Mutating a minibinder against an Hpt domain-containing protein

The target was an Hpt domain-containing protein from Streptosporangiaceae, or possibly one domain of it: MKFRAEMGIAFEGDLALLEPHLDDLMEQLLAIEDADKAVEDPDITASLASGEAMISMFLDVADLPEAAQKLVAVVRSAIHAIGDGTPGWDELARAVHEQCMAVRPADQALVDA

The starting binder was a 74-residue minibinder: SPAESYFLFIKNENGEPLEVHSVNARTFEELEREAKKHVEEYLGKPGLEVSFDEEKRMFIFPEVGLSVQITPIN

Folding the sequences together gives this model.
């Protein structure tokens, strides 16, 4: 079953560092998609002025509770993977706050609901 | 104390999950407010009555036959 998943994140650090780190975040999400068949079409939409980003993806999993856990795991894995090899990310990553998330069946996408 | 993160599963009268949201909340009152907000937005209908079933750990919306299961996120 396919689910549409979204999670907002907010950064409290130096927002001048945000844009290049969002590029690194996207590379990690694409690497996860390549390694995990359940993860499809990751995307990031960001407001650099406000220090906010929306991460979206489709998750092909058994049910809604599994999709919710998967979204959290994928996003956290991508954020932590950046920190291992990116100077300055530890300072920005300590200011990363998971915001609201939404997960629903893909046939009931937010636009049509 | 710091806020804790929760899944909010919106369920129909058969207990089937319809969608899930998350919230960071410090108090039960904040959890109730968020659960109410998400159900009202899901239906497009404000001013719903809400109560809490402690045994099932669910917010109940009797007017519309929906419930919200709260589950901590680790």
């Amino acid at each position: 079953m396919k689910f549409r998943a979204e999670m907002g994140i907010a950064f409290e650090g130096d927002l001048a560092l945000l844009e290049p780190h969002l590029d690194d975040l996207m590379e990690q999400l694409l690497a996860i998609e390549d390694a995990d068949k359940a993860v499809e079409d990751p995307d990031i939409t960001a407001s650099l002025a406000s220090g906010e980003a929306m991460i979206s993806m489709f998750l092909d999993v058994a049910d809604l509770p599994e999709a919710a856990q998967k979204l959290v795991a994928v996003v956290r894995s991508a954020i932590h993977a950046i920190g291992d090899g990116t100077p300055g990310w530890d300072e920005l990553a300590r200011a990363v706050h998971e915001q609201c998330m939404a997960v629903r069946p893909a046939d009931q996408a937010l636009v049509d609901a | 104390s710091p806020a804790e993160s929760y899944f909010l599963f919106i369920k129909n009268e058969n207990g089937e999950p319809l969608e899930v949201h998350s919230v960071n909340a410090r108090t039960f009152e904040e959890l109730e407010r968020e659960a109410k907000k998400h159900v009202e937005e899901y239906l497009g209908k404000p001013g719903l009555e809400v109560s809490f079933d402690e045994e099932k750990r669910m917010f109940i919306f009797p007017e519309v036959g929906l419930s919200v299961q709260i589950t901590p996120i680790n």

The site had two parts. A helical stretch of the target presented Leu64, Pro65, Ala68, Gln69, Val72 and Arg76, a largely nonpolar surface, and beside it a strand ran from Glu98 to Pro105. The binder's second strand lay along that strand, with Val20, His21, Ser22 and Asn24 hydrogen bonding to the target's backbone, while Phe7 and Phe9 of its first strand covered the helix.

All structures and outcomes here came from computation, and none was measured in an experiment. Each design was made from, and compared with, the best one up to that point, called the parent.

The first design combined F7K, F9Y, E19M and I73V. In the parent, Phe7 lay against the target's Ala68, Gln69, Val72 and Met101, and Phe9 against its Leu64 and Pro65. The binder's Glu19 formed a salt bridge with target Arg104, and its Ile73 grazed target Val72 and Arg76. All told, the variant was predicted to bind more weakly. It could not be placed reliably on the target. A lysine on a nonpolar patch was a plausible cause, though any of the mutations could have contributed.

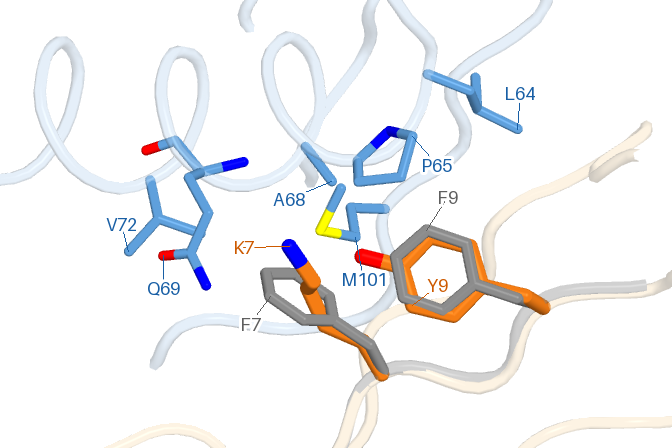
F7K and F9Y laid onto the parent's pose near target Leu64, Pro65, Ala68, Gln69, Val72 and Met101, with old side chains gray, new ones orange and target residues blue. These views use one predicted model apiece and draw its polar contacts as dashes; the text counts only contacts that most of the models share.

F7M changed only the binder ring that spanned the target's helix and Met101. With F7M in place, the binder was predicted to underperform the parent. No dependable pose emerged. Since methionine is also hydrophobic, the result suggested that the flat, rigid shape of phenylalanine mattered too.

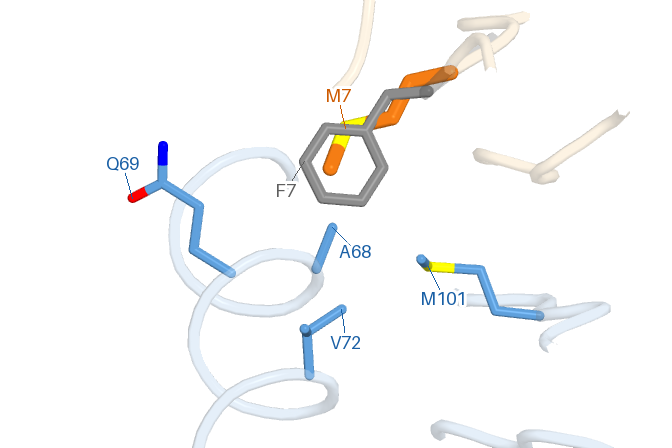
F7M beside target Ala68, Gln69, Val72 and Met101.

Next came F7D, L18T, E19Q and H21A. Besides the Phe7 ring and the Glu19 salt bridge, these replaced Leu18, which skimmed the target around Leu64 and Pro105, and His21, which touched target Ala102 and hydrogen bonded to the Met101 backbone. In a couple of words, the prediction was much worse. The binder's position was uncertain, so contacts could not show which loss counted most.

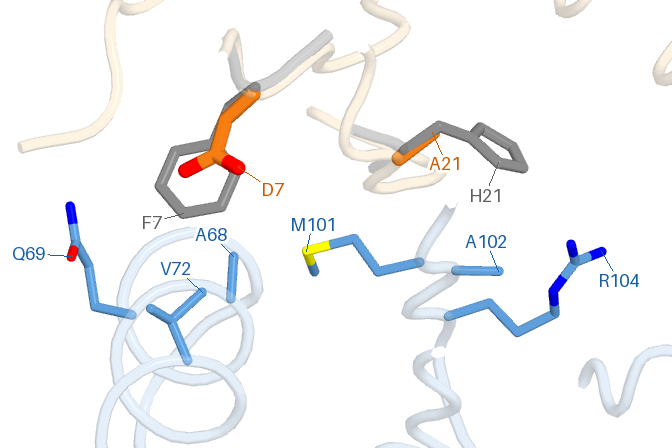
F7D and H21A laid onto the parent's pose, with target Ala68, Gln69, Val72, Met101, Ala102 and Arg104.

E19R reversed the charge of the second-strand residue paired with the target's Arg104. It likely made for a looser binder than the parent, according to the prediction. Arg19 sat close to that positive side chain, and farther along the strand the binder's His21 lost contact with target Ala102 while its Ser22 lost hydrogen bonds to target Gln99 and Met101. Repulsion probably disturbed the pairing of the strands.

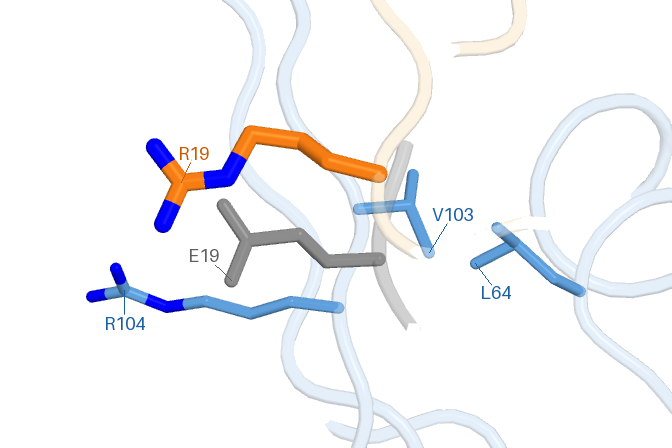
E19R with target Leu64, Val103 and Arg104.

I73Q altered the binder's C-terminal loop, where isoleucine had only brushed the target's Val72 and Arg76. Overall, the variant was expected to bind more weakly. It gave no trustworthy pose, so the reason remained tentative: a polar amide may be a poor neighbor for the target's valine.

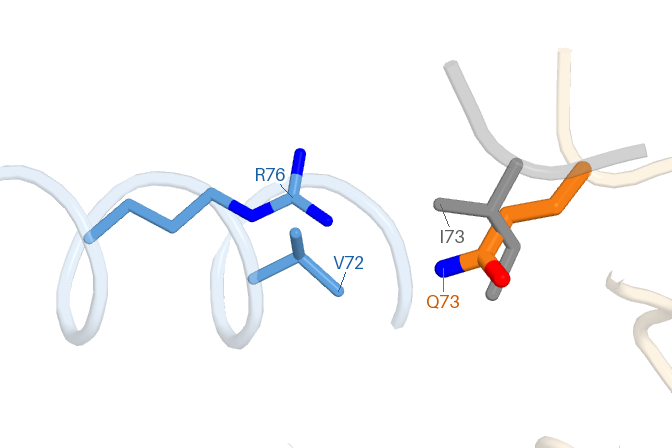
I73Q near target Val72 and Arg76.

Another design carried F7H, E19F, V20T and S22M. Along with Phe7 and Glu19, it changed the middle of the binder's paired strand, where Val20 touched target Leu64, Ala68 and Val103, and Ser22 hydrogen bonded to the backbone of target Gln99 and Met101. With these in place, the binder fell far below the parent in the prediction. Its placement was unresolved, and no one mutation could be blamed.

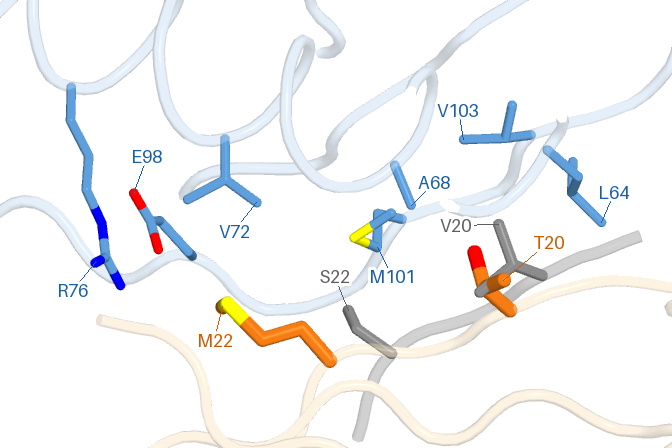
V20T and S22M among target Leu64, Ala68, Val72, Arg76, Glu98, Met101 and Val103.

V20A took two methyl groups off the valine that faced the target's Leu64, Ala68 and Val103. Summed up briefly, the predicted result was much better. Ala20 kept the Leu64 contact and the backbone hydrogen bond with Val103. Elsewhere, binder Phe9 reached target Ala68 and binder Pro17 reached target Pro65, although Ser22 lost its backbone-to-backbone bond with target Met101. The smaller side chain probably let the binder settle closer to the helix. This design became the parent.

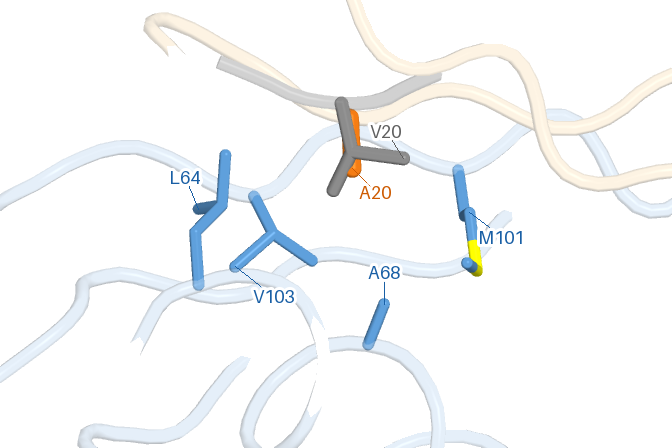
V20A with target Leu64, Ala68, Met101 and Val103.

F7H, F9M, L18A and S22D replaced both rings covering the target's helix, the lightly engaged Leu18, and the serine resting on target Met101. The prediction was for a far looser binder than the parent. The modelled binder moved to a different pose, with His7 on target Ser77, Met9 on target Ile32, and Asp22 salt-bridged to target Lys70 but near the like charge of Asp36. The move suggested that too little remained to hold it at the original site.

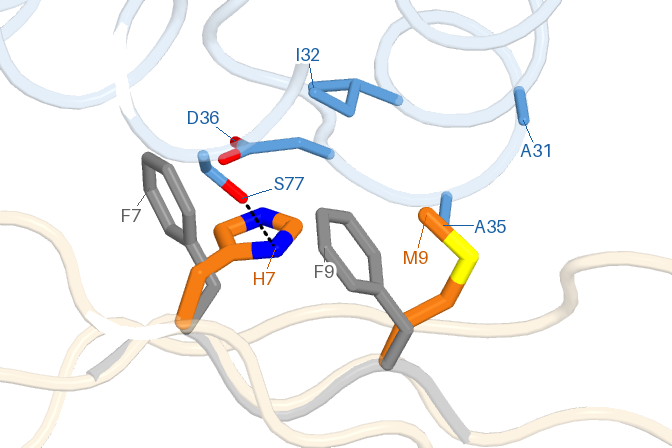
F7H and F9M, with the parent laid onto the new pose, near target Ala31, Ile32, Ala35, Asp36 and Ser77.

V23A, P62G, I73Y and N74P came together. The binder's Val23 and Pro62 had no consistent contact with the target, Ile73 grazed it, and the backbone of Asn74 hydrogen bonded to target Arg76. All told, the variant was predicted to bind more strongly. Tyr73 rested on target Val72 and Pro74 preserved the backbone bond, while Pro17 let go of target Pro65. The tyrosine's fuller contact was a plausible contributor, but its effect was not isolated. All four mutations joined V20A in the new parent.

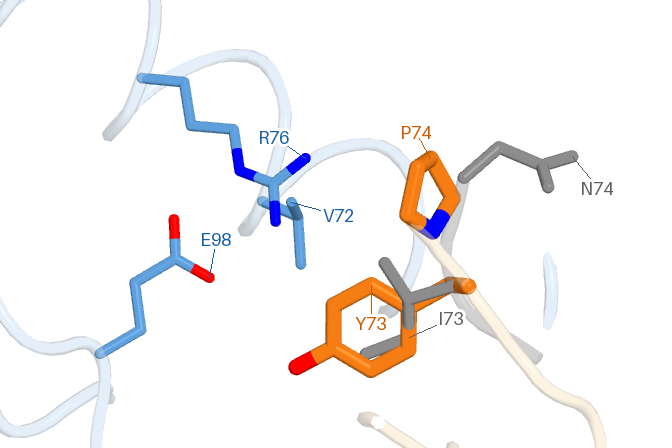
I73Y and N74P with target Val72, Arg76 and Glu98.

The next design made F7I, E19A, A20L and Y73W, at binder positions that touched, respectively, the target's patch around Ala68, its Arg104, its Leu64 and its Val72. With these in place, the binder was computed to underperform the parent by a wide margin. No reliable complex was obtained. Leucine may have crowded the space around position 20, though the loss of Phe7 could equally have been responsible.

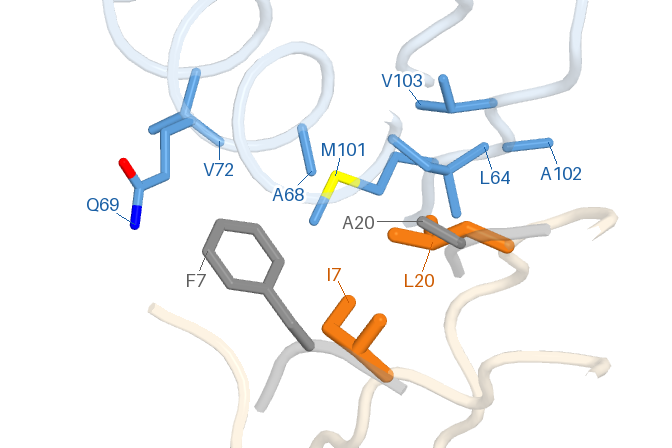
A20L and F7I among target Leu64, Ala68, Gln69, Val72, Met101, Ala102 and Val103.

F7D, on its own, put a short acidic side chain where the ring had met the target's Ala68, Gln69, Val72 and Met101. In short, the prediction was far worse. Asp7 kept only a glancing contact with Met101. Binder Tyr73 gained a hydrogen bond to target Glu98, and Pro74 a contact with target Val72, but these did not compensate. Aspartate was presumably too small to cover the patch and too costly to pull out of water.

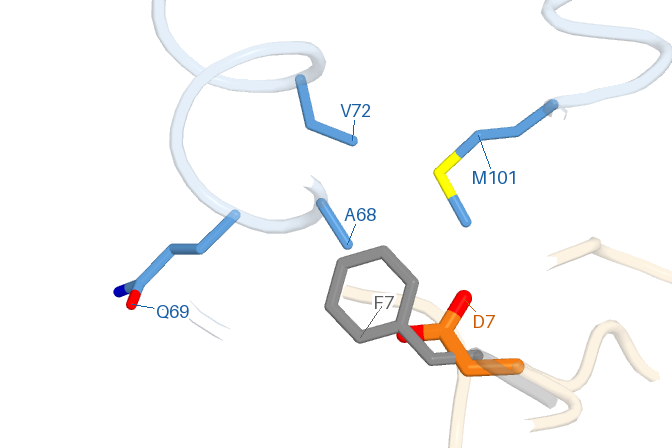
F7D beside target Ala68, Gln69, Val72 and Met101.

F9I, A20V, E41D and Y73I included two returns to starting residues. In the parent, Phe9 touched target Leu64, Pro65 and Ala68, Ala20 touched target Leu64, and Tyr73 touched target Val72, while Glu41 in the binder's helix had no lasting target contact. The set likely made a looser binder, as modelled. Ile9 lost its hold on the target, Ile73 made only light contact, and Val20 again met target Ala68. Thinner coverage and renewed crowding could both have contributed.

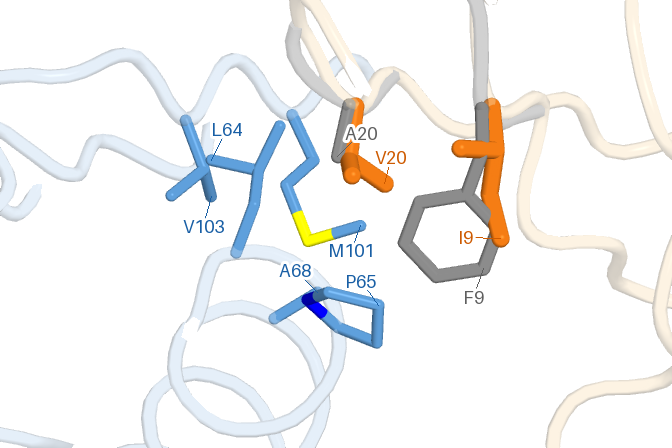
A20V and F9I with target Leu64, Pro65, Ala68, Met101 and Val103.

E19V removed the binder's charge opposite the target's Arg104. On balance, the variant was predicted to bind about as well as the parent, which was kept. Val19 still lay against the arginine, without a salt bridge. Read alongside E19R, this suggested that a like charge was costly here but an opposite one was dispensable, perhaps because valine suits a strand and can lean on the nonpolar stem of arginine.

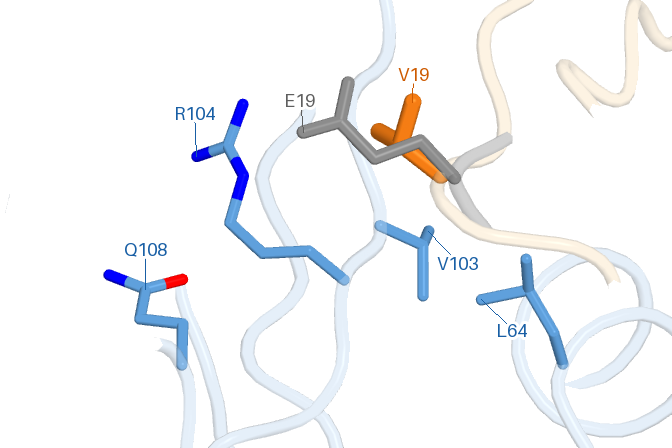
E19V near target Leu64, Val103, Arg104 and Gln108.

A20I enlarged the binder residue that touched target Leu64 and shared a backbone hydrogen bond with target Val103. With A20I in place, the binder was predicted to trail the parent badly. Ile20 added a contact with target Ala68, and the binder's Ser22 and Tyr73 gained interactions too. However, Phe7 came off target Gln69 and Val72, and Phe9 came off target Leu64. The extra bulk seemed to act as a wedge, lifting the rings away from the helix.

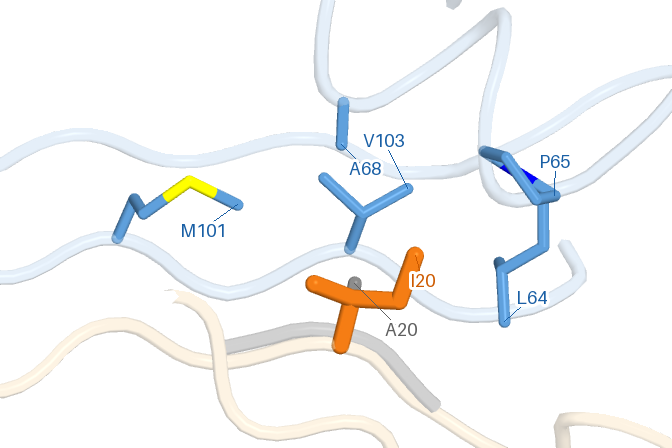
A20I with target Leu64, Pro65, Ala68, Met101 and Val103.

F9Y added a hydroxyl to the binder ring lying over the target's Leu64, Pro65 and Ala68. In a word, the predicted effect was neutral, and the parent stayed. Tyr9 held on to Pro65 and Ala68 but not Leu64, while the binder's tail picked up contacts with target Glu98 and Val72. Either ring apparently covered this end of the helix adequately.

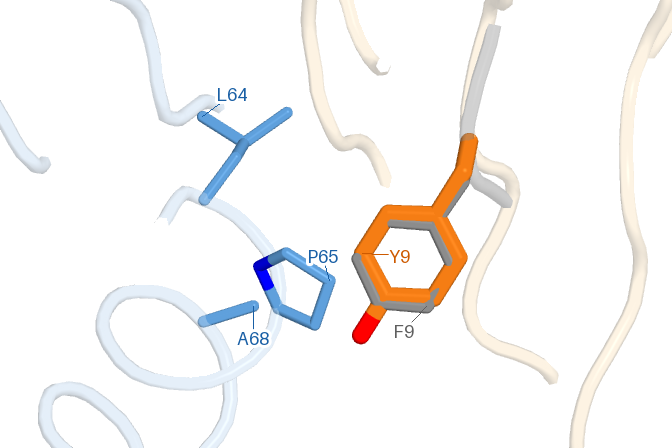
F9Y beside target Leu64, Pro65 and Ala68.

Y73R exchanged the binder's ring on target Val72 for a long, positive side chain. It was expected to make a much looser binder than the parent. Arg73 formed a salt bridge with target Glu98, but it also came close to target Arg76 and no longer covered Val72. Repulsion and the lost nonpolar contact probably outweighed the new charge pair.

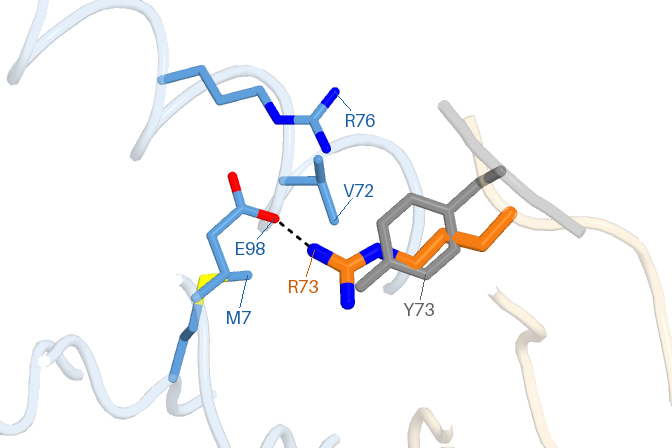
Y73R with target Met7, Val72, Arg76 and Glu98.

F7W, F9L, E19A and P74F changed the binder's two helix-facing rings, its partner for target Arg104, and the proline whose backbone bonded to target Arg76. Taken together, they were predicted to weaken binding greatly. Trp7 touched target Ala68, Met101 and Val103 but missed Gln69 and Val72, and Leu9 reached only target Leu64. Ala19 made little contact, Phe74 kept the backbone bond, and binder His21 lost its grip on the target's strand. The cost may have been spread over several of these losses.

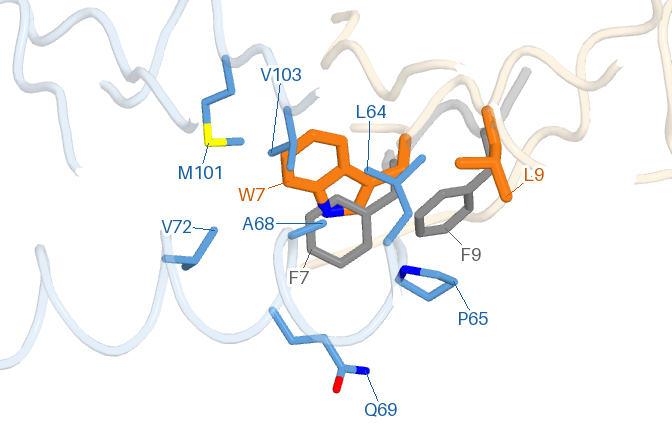
F7W and F9L among target Leu64, Pro65, Ala68, Gln69, Val72, Met101 and Val103.

L18N, S22Y, Y73L and P74D were also tried together. In the parent, Leu18 skimmed the target, Ser22 hydrogen bonded to the backbone of target Gln99 and Met101, and Tyr73 and Pro74 engaged target Val72 and Arg76. With these mutations, the modelled binder greatly underperformed the parent. Asn18 stayed peripheral and Leu73 still met Val72. Tyr22 lay across target Glu98, Cys100 and Met101, trading serine's bonds for one to Glu98, and Asp74 lost the bond to Arg76. The missing hydrogen bonds offered one possible explanation.

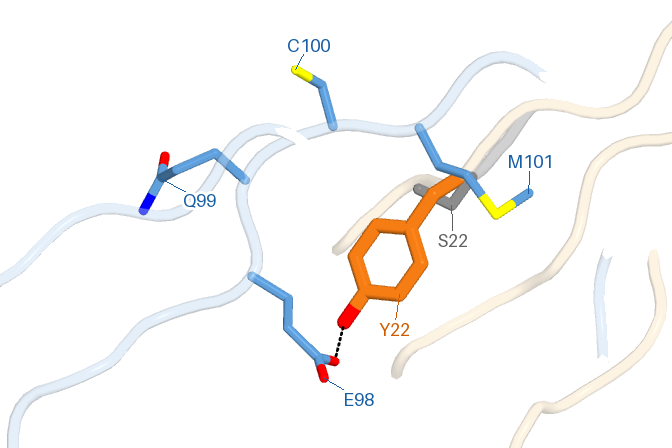
S22Y along target Glu98, Gln99, Cys100 and Met101.

F7I, F9L, L18A and Y42S made both rings on the target's helix aliphatic, shortened the peripheral Leu18, and replaced Tyr42, a binder helix residue with no regular target contact. Put briefly, the prediction was much worse. The binder could not be placed with any certainty. Losing both rings was a likely cause, though an effect of Y42S on the binder's own fold could not be excluded.

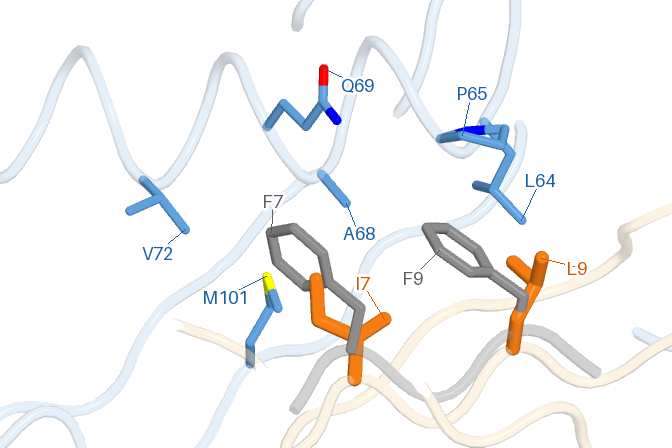
F7I and F9L with target Leu64, Pro65, Ala68, Gln69, Val72 and Met101.

The best design overall carried V20A, V23A, P62G, I73Y and N74P. It was predicted to bind far better than the starting binder, and its interface was modelled with confidence.

Its sequence was: SPAESYFLFIKNENGEPLEAHSANARTFEELEREAKKHVEEYLGKPGLEVSFDEEKRMFIFGEVGLSVQITPYP

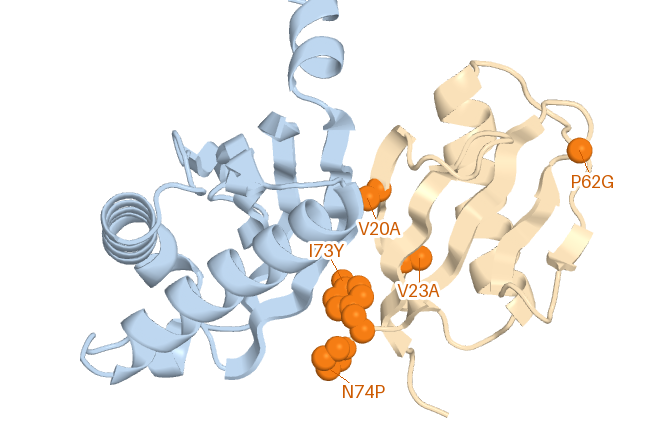
The whole final complex, with the target pale blue, the binder pale orange and the side chains that differ from the start as orange spheres.

The predictions favored a binder that paired a strand with the target's Glu98 to Val103 stretch and laid aromatic rings on the neighboring helix. Phenylalanine was preferred at binder position 7, where methionine was worse and aspartate far worse, while position 9 accepted phenylalanine or tyrosine. Position 20 did best when small: alanine was far better than valine or isoleucine, apparently because it left the rings room to reach the helix. His21, Ser22 and Asn24 supplied hydrogen bonds to the target's backbone, though none was tested alone.

At the edges of the site, the predictions allowed glutamate or valine at binder position 19. They favored a tail with Tyr73 against target Val72 and a backbone bond from position 74 to target Arg76, with the caveat that this tail arrived along with other mutations. The things to avoid were bulk at position 20, loss of the ring at position 7, glutamine at position 73, and positive charge at positions 19 and 73, where the target presented arginines of its own.